# Editing an antibody against a cyanobacterial DUF2283 protein

The surface covered by this antibody Fv was built mostly from β-strands of its target, a DUF2283 domain-containing protein from Cyanophyceae. It mixed acidic side chains with hydrophobic patches and a glutamine-bearing loop. All structures and binding outcomes here were computed, not measured.

Target sequence: MDNLKIYHDQQAKTLTIWFDDPQKEFLVDEVEENLSLIKDQQGNIIGIERLNYLGTKLDASKVEFVDF

Starting antibody: VH: QVQLVQSGAEVKKPGSSVKVSCKASGGTSYRLVIGWVRQAPGQGLEWVGSVILYDGETNYARKFQGRVTITADKSSNIAYMELTSLRFEDTAVYYCARLTRRSNWPPGRGPVYGIIVWGQGTTVTVSS VL: QSALTQPPSASGSPGQSVTISCTGTYNDVGDGDYVSWYQQHAGKVPKLMIFEASKRPSGVPDRFSGSKSGNTASLTVSGLQAEDEADYYCSSSVDGAFSLVFGGGTKLTVL

Folding the sequences together gives this model.
């Protein structure tokens, strides 16, 4: 999977960024308040989940790409 | 991986209490959910209850409501299960277990998969 | 009142397939999606065999498979081997809580 997927649930106030296929989800490991690592069965981090995300509705115009 | 190590076997008299500990180690989790399951000799698995280590929030199976107290020491990552007014039928192996939750995506999903890690078990024998 | 119903026993000969059912009556918002299966050999700690109704943890042989239909989850053991003789438990989460319920267990005998 080559695309970076960003999922925003405005009702639940969650923002999830996937680095791999969501179907590989095995374990959600809350590592700090409102921040979780989504892991596969091998312990690889395949996503992050931010709780209590208060940002406005996300679209492409609100994403800044910076390469160095 | 998180490992769960439980306190040693206990022999208790009827009417007394037992407190079993479960230490979680080997992980980076801020917020662990520890469940308790028991199994009497020759019987099936029976849910007792759970605790969220960070804030001490608990859920108890209705059968144990009023006799069980599950607590947590978040600084040491230890969960405790105390069962009072012990009876002969409380003789069992008591397991602690780590529960996992699901991510919020897709919305509307339940919060847990089930048990991913079991402790080694603590035998509690109630005899006169 | 939540309950999961399993047959108390099942049996098969080596090489055969056996299916163990787990039927729920309490799942008001969804059926079987959160079902896990555990294998327990006599005197041992239970071992997770299936999670999320049909997924296998790493290290579980692919002859163990899970499925669901309606309020019934099924564990199928194909290519039955002597070491598969054990007790098998299903479990499901209680909606909105960190709480589980177990089926009564199925003793699988390999003939």
């Amino acid at each position: 999977m080559d695309n970076l997927k960003i999922y925003h649930d405005q009702q639940a106030k969650t923002l999830t960024i996937w680095f791999d296929d969501p179907q590989k989800e095995f374990l959600v490991d809350e590592v700090e308040e409102n921040l979780s690592l989504i892991k596969d069965q091998q312990g690889n981090i395949i996503g992050i989940e931010r709780l209590n995300y208060l940002g406005t509705k996300l679209d492409a115009s609100k994403v800044e790409f910076v390469d160095f | 991986q998180v490992q769960l190590v439980q306190s040693g076997a206990e022999v208790k008299k009827p009417g007394s209490s037992v407190k079993v500990s479960c230490k979680a180690s080997g992980g980076t989790s801020y917020r662990l959910v520890i469940g308790w399951v028991r199994q009497a000799p020759g019987q099936g698995l029976e849910w007792v209850g759970s605790v969220i280590l960070y804030d001490g929030e608990t859920n108890y199976a209705r059968k144990f409501q009023g006799r069980v107290t599950i607590t947590a020491d978040k600084s040491s990552n230890i969960a405790y299960m105390e069962l009072t007014s012990l009876r002969f039928e409380d003789t069992a192996v008591y397991y602690c277990a780590r529960l996992t939750r699901r991510s919020n995506w897709p919305p509307g999903r339940g919060p847990v998969y089930g048990i991913i890690v079991w402790g080694q078990g603590t035998t509690v024998t109630v005899s006169s | 009142q939540s309950a999961l119903t399993q047959p108390p026993s099942a049996s098969g000969s080596p090489g055969q397939s056996v299916t163990i059912s787990c039927t729920g009556t309490y799942n008001d918002v969804g059926d079987g999606d959160y079902v896990s299966w555990y294998q327990q050999h006599a005197g041992k700690v239970p071992k997770l065999m299936i999670f999320e109704a049909s997924k296998r943890p790493s290290g579980v042989p692919d002859r163990f498979s899970g499925s669901k239909s309606g309020n019934t989850a099924s564990l199928t053991v194909s290519g039955l081997q002597a070491e598969d003789e054990a007790d098998y438990y299903c479990s499901s989460s209680v909606d909105g809580a960190f709480s589980l319920v177990f089926g009564g267990g199925t003793k699988l005998t390999v003939l």

Binder residues are marked HC (heavy chain) or LC (light chain) and numbered sequentially along each chain.

## Mutant 1

HC R102K and N104H changed CDR-H3. HC Arg102 had grazed target Glu25 and Val28, while HC Asn104 hydrogen-bonded to target Asp9, Thr14 and Glu49. Compared with the starting design, the predicted hold was firmer, and both edits were kept. HC Lys102 made the same faint contacts and HC His104 only brushed target Asp9, leaving the gain unexplained.

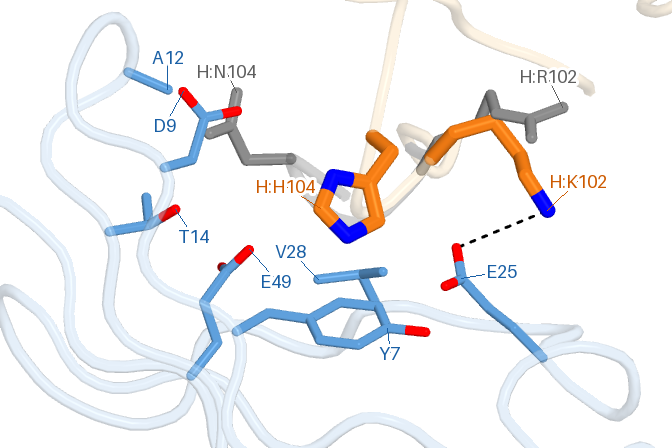
HC N104H and R102K, with old side chains gray, new ones orange, and target residues including Asp9, Thr14 and Glu25 blue. Here and below, any dashes link polar atoms that lie close in one sampled model; the text counts only contacts that most of the models share.

## Mutant 2

HC R98G and R101F removed CDR-H3 salt bridges to target Asp29 and Glu49, respectively. LC R56S altered a CDR-L2 residue whose backbone bonded to target Gln41. Predicted binding worsened sharply, and the edits were dropped. No reliable pose emerged; losing positive charges beside an acidic surface was a plausible cause.

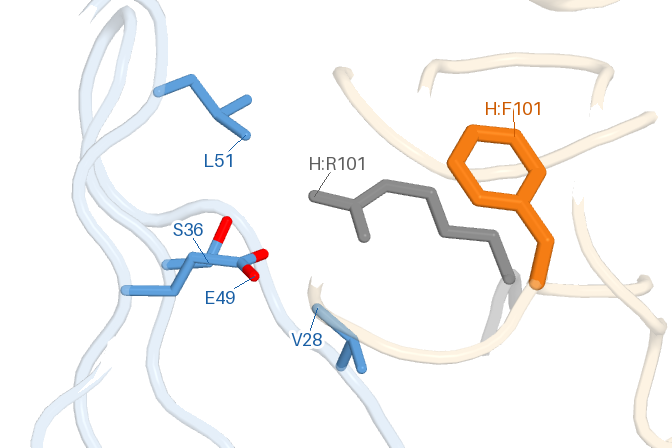
HC R101F with target Val28, Ser36, Glu49 and Leu51.

## Mutant 3

HC Y30L replaced a CDR-H1 tyrosine lying along target Glu30 through Glu33. HC R101L removed the bridge to target Glu49, HC S103F replaced a hydrogen-bond partner of target Glu25, and LC R56A changed the residue bonded to target Gln41. Modelled affinity fell steeply, so none was kept. The binder could not be placed reliably, perhaps because several anchors changed together.

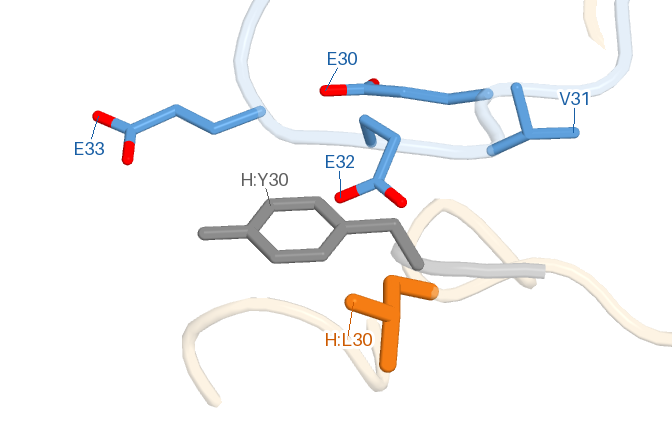
HC Y30L, laid onto the earlier pose, with target Glu30 through Glu33.

## Mutant 4

HC Y30A removed the ring along target Glu30 through Glu33. LC F51Y changed a framework residue against target Phe26 and Gln41, and LC R56Y changed another Gln41 partner. The edits were predicted to be detrimental and were discarded. HC Ala30 kept the backbone bond to target Glu30 but otherwise met only Val31. That lost packing probably outweighed a new hydrogen bond from LC Tyr51 to target Gln41.

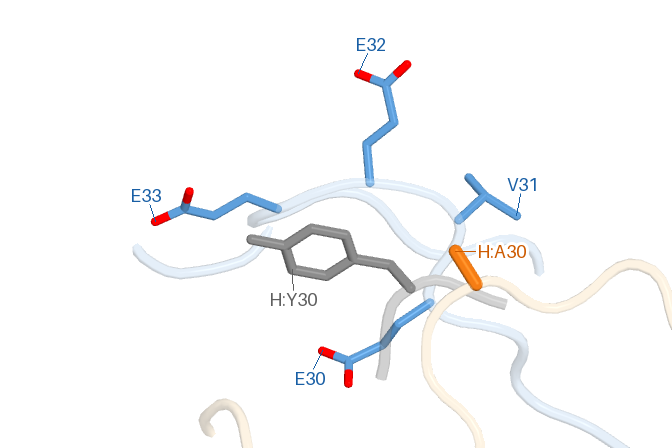
HC Y30A with target Glu30 through Glu33.

## Mutant 5

HC R98M and R101A removed the bridges to target Asp29 and Glu49, while LC P57T changed a proline skimming target Gln41. The computed hold was looser, and the running best stood. All the replacements made only faint contact, and LC Ser58 lost hydrogen bonds to target Gln41 and Gln42. Neutral side chains apparently could not replace the charge pairing.

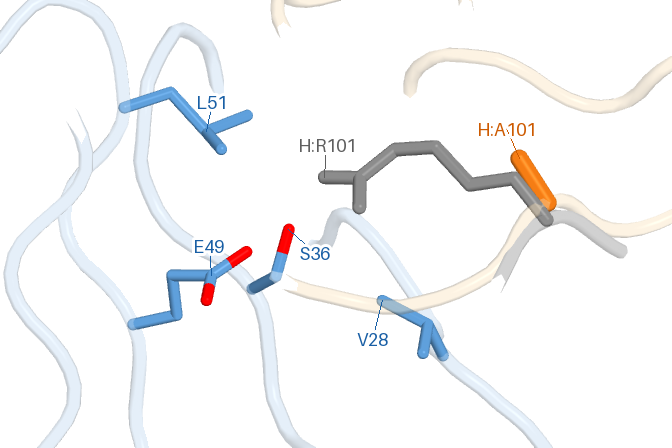
HC R101A with target Val28, Ser36, Glu49 and Leu51.

## Mutant 6

HC R31K replaced an arginine salt-bridged to target Glu30. HC G114R, LC G32L and LC D95S changed CDR positions without lasting target contact. Predicted binding improved, making this the running best.

HC Lys31 lost the bridge but still rested against target Glu30. HC Arg114 hydrogen-bonded to the backbone of target Phe26, HC His104 bonded to target Thr14, and the LC replacements stayed clear. The arginine's added reach may have helped, though no mutant isolated it.

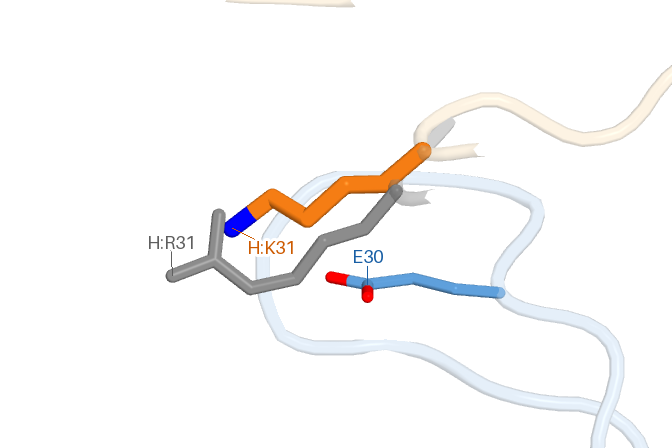
HC R31K with target Glu30.

## Mutant 7

HC Y30I replaced the ring along target Glu30 through Glu33, and HC R101A removed the bridge to target Glu49. Expected affinity plunged, and both were dropped. No dependable pose was found. HC R101A had been part of a milder setback in mutant 5, hinting that losing the ring compounded the damage.

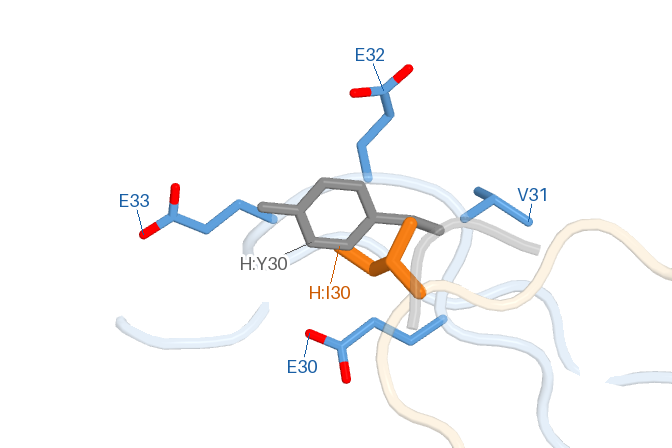
HC Y30I with target Glu30 through Glu33.

## Mutant 8

HC S29P and R98K replaced the hydrogen-bond and salt-bridge partners of target Asp29. HC W105F changed a CDR-H3 ring against target Tyr7 and Trp18, and HC I116W enlarged a residue against target Phe26 and Leu27. The set was predicted to be about neutral and was not adopted.

Both bonds to target Asp29 disappeared, but both hydrophobic patches stayed covered, and HC Phe105 also reached target Pro22. New bonds from HC Arg101 to target Glu30 and Ser36 may have compensated.

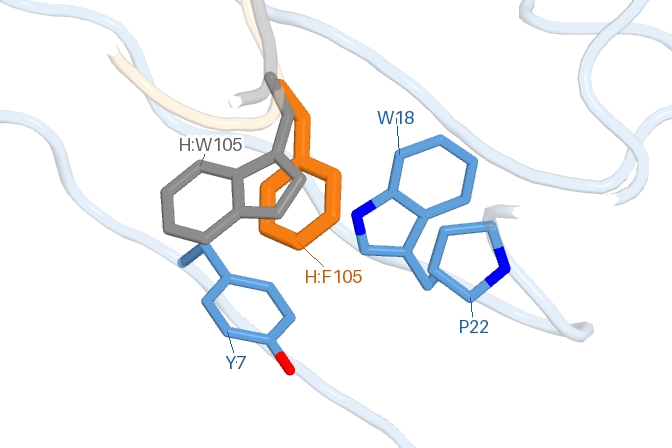
HC W105F with target Tyr7, Trp18 and Pro22.

## Mutant 9

HC S29A removed a hydroxyl bonded to target Asp29, HC Y30W enlarged the ring along target Glu30 through Glu33, and HC T100S trimmed a residue bonded to the target Val28 backbone. The modelled hold loosened, and the edits were set aside.

HC Trp30 kept most of the tyrosine's contacts and HC Ser100 kept its bond. However, HC Ala29 could not bond to target Asp29, and HC His104 lost its bonds to target Asp9 and Thr14. These losses may have added up.

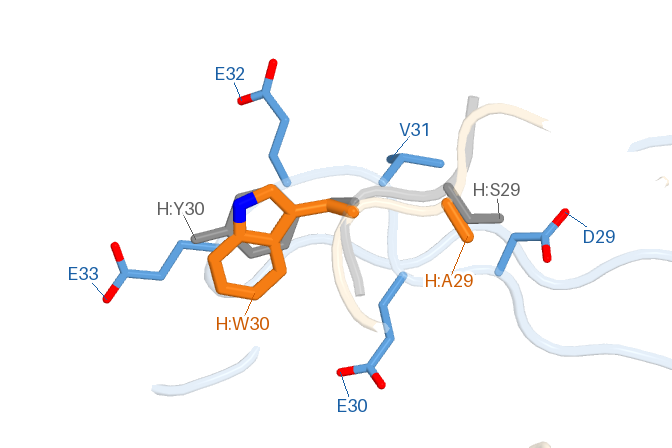
HC Y30W and S29A with target Asp29 through Glu33.

## Mutant 10

LC D33N and F98I changed CDR-L1 and CDR-L3 residues with no persistent target contact, and LC P57A replaced the proline skimming target Gln41. Computed binding improved, and all were carried forward.

The edited positions gained no contacts, but HC Trp105 now also met target His8 and Asp9 and hydrogen-bonded to Thr16. The benefit may have been indirect, through loop seating or reduced negative charge.

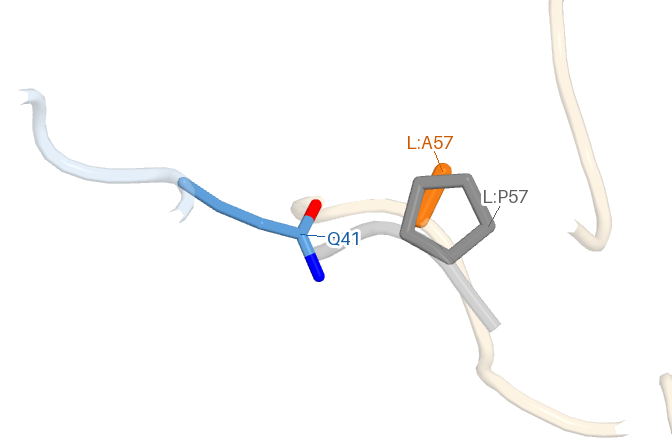
LC P57A with target Gln41.

## Mutant 11

HC K102R replaced a lysine by then salt-bridged to target Glu25, and HC H104R a histidine bonded to target Asp9, Thr14 and Glu49. HC R114P removed the partner of target Phe26, while LC A57P restored the proline near target Gln41. Predicted affinity dropped steeply, so none was retained.

The pose became too uncertain to read. Since two edits merely restored starting residues, crowding by HC Arg104 or backbone strain from HC Pro114 seemed likelier causes.

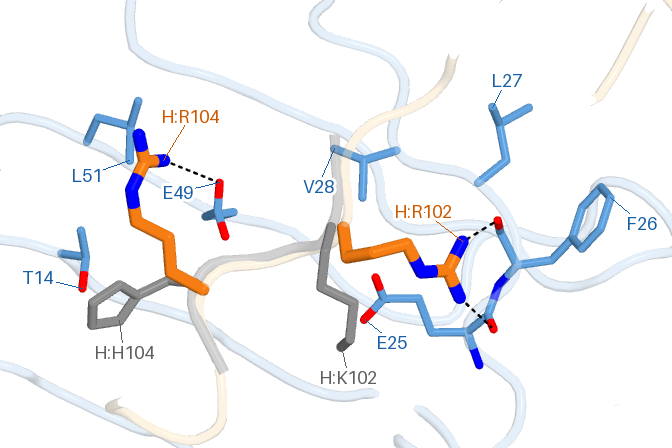
HC H104R and K102R with target residues including Thr14, Glu25 and Glu49.

## Mutant 12

HC W105Y shrank the ring spanning target Tyr7, His8, Asp9, Thr16 and Trp18, and HC I116V shortened the residue against target Phe26 and Leu27. The pair made little predicted difference and was not kept. HC Tyr105 covered target Tyr7, Trp18 and Pro22, and HC Val116 retained its partners. Covering these hydrophobic patches apparently mattered more than exact side-chain size.

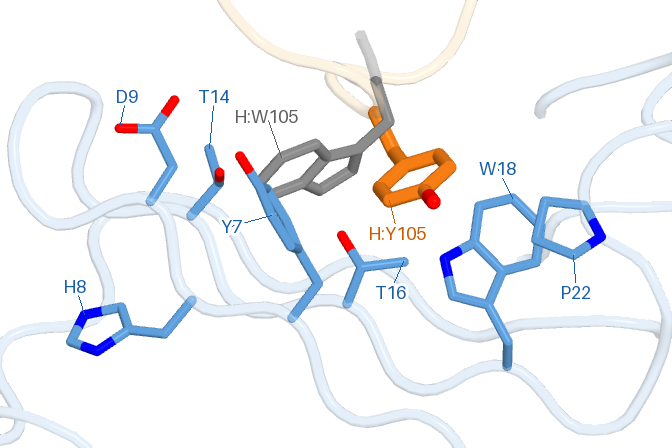
HC W105Y with target residues including Tyr7, Trp18 and Pro22.

## Mutant 13

HC Y30H and W105H replaced the rings along target Glu30 through Glu33 and against target Tyr7 and Trp18. LC F51V removed the ring against target Phe26 and Gln41, and LC E52N removed a negative charge near target Glu25. The predicted hold was far looser, and the edits were discarded.

HC His30 made only glancing contact, HC His105 kept only target Tyr7, and both LC replacements lay clear. Lost aromatic packing probably overwhelmed any relief of repulsion.

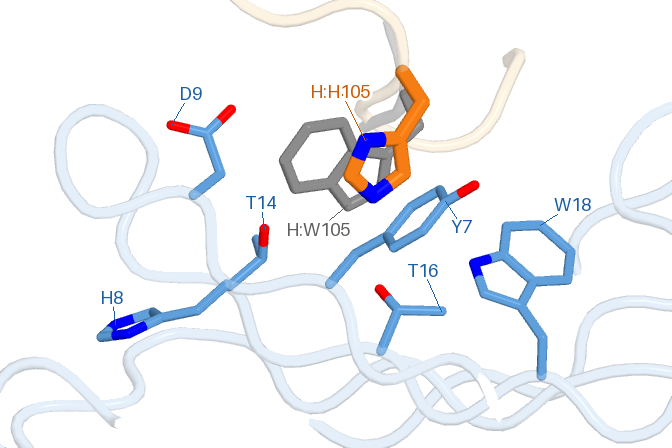
HC W105H with target residues including Tyr7, Thr16 and Trp18.

## Mutant 14

HC W105Y and I116V revisited the contacts with target Tyr7 and Trp18 and with Phe26 and Leu27, joined by LC A97K at a noncontacting CDR-L3 position. Modelled binding held steady, leaving the running best unchanged. The HC replacements sat as in mutant 12, and LC Lys97 found no partner, suggesting that extra charge there added little.

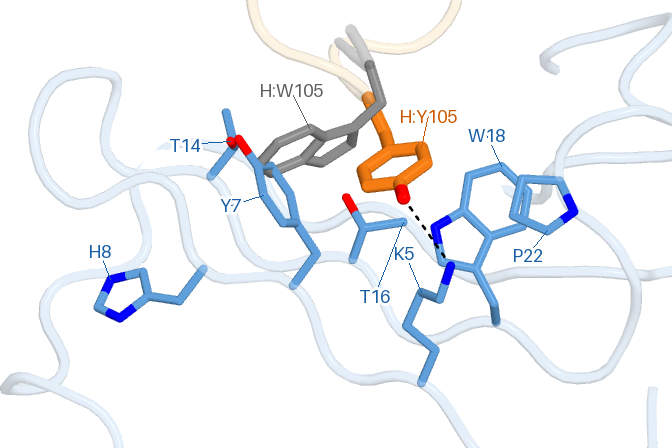
HC W105Y with target residues including Lys5, Tyr7, Trp18 and Pro22.

## Mutant 15

HC T100V and R101S removed side chains bonded to the target Val28 backbone and to Glu49. HC I116L reshaped the contact with target Phe26 and Leu27, and LC S58I changed a partner of target Gln41. Expected affinity declined, and none was kept.

HC Val100 leaned on target Leu27, HC Leu116 kept its partners, and LC Ile58 added target Gln42. But HC Ser101 formed no bridge, and HC Lys102 lost target Glu25. Added packing apparently did not repay the lost polar bonds.

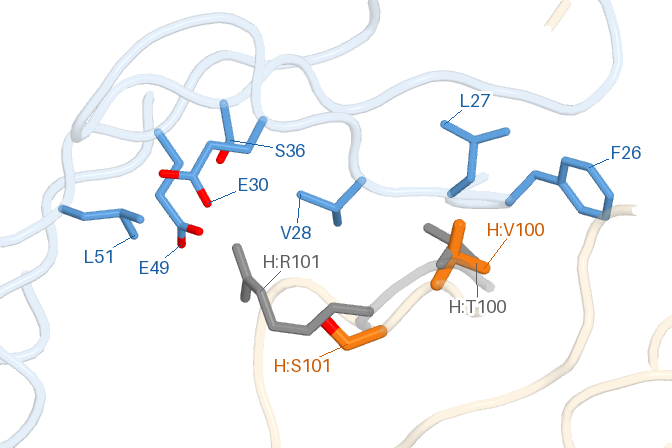
HC R101S and T100V with target residues including Leu27, Val28 and Glu49.

## Mutant 16

HC K102N removed the bridge to target Glu25, and LC K55T replaced a CDR-L2 lysine bonded to the target Gln23 backbone. The pair was predicted to be severely detrimental and was dropped. HC Asn102 only brushed the target, LC Thr55 lost contact, and HC His104 lost its bonds to target Asp9 and Thr14. The lysines' reach and charge had probably helped seat the binder.

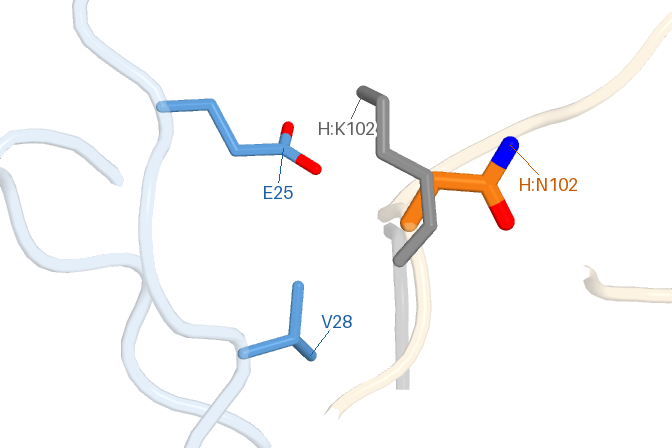
HC K102N with target Glu25 and Val28.

## The best design

Mutant 10 was best overall, carrying HC R31K, R102K, N104H and G114R with LC G32L, D33N, P57A, D95S and F98I. It was predicted to bind far better than the start, with moderate confidence in its interface.

Final sequence: VH: QVQLVQSGAEVKKPGSSVKVSCKASGGTSYKLVIGWVRQAPGQGLEWVGSVILYDGETNYARKFQGRVTITADKSSNIAYMELTSLRFEDTAVYYCARLTRKSHWPPGRGPVYRIIVWGQGTTVTVSS VL: QSALTQPPSASGSPGQSVTISCTGTYNDVGDLNYVSWYQQHAGKVPKLMIFEASKRASGVPDRFSGSKSGNTASLTVSGLQAEDEADYYCSSSVSGAISLVFGGGTKLTVL

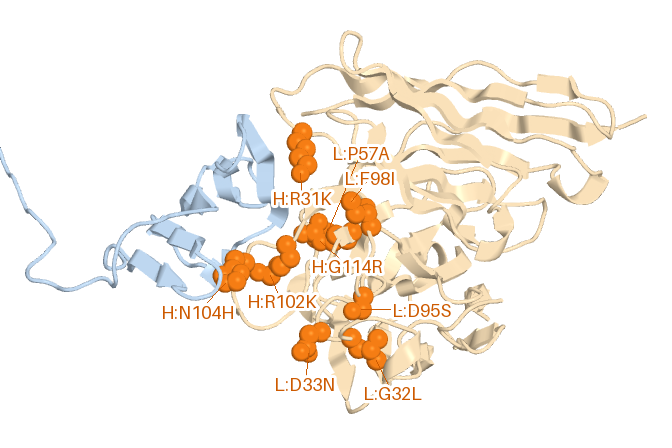
The final complex, with the target pale blue, the binder pale orange, and side chains differing from the start as orange spheres.

## What the predictions favored

Because edits came in groups, preferences at single positions remained inferences. The predictions favored long, positive side chains in CDR-H3: HC Arg101 facing target Glu49, and HC Lys102 facing target Glu25. The bridge from HC Arg98 to target Asp29 seemed more dispensable. Hydrogen bonds from HC Ser103, His104 and Arg114, and from LC Lys55, accompanied the best design.

They also favored tyrosine at HC 30, along target Glu30 through Glu33, and an aromatic at LC 51 against target Phe26. HC 105 accepted tryptophan, phenylalanine or tyrosine against target Tyr7 and Trp18, while HC 116 tolerated hydrophobic residues of varied size against target Phe26 and Leu27.

The changes to avoid were neutralizing HC 101 or 102, replacing HC Tyr30, and trading several aromatic contacts for smaller side chains at once.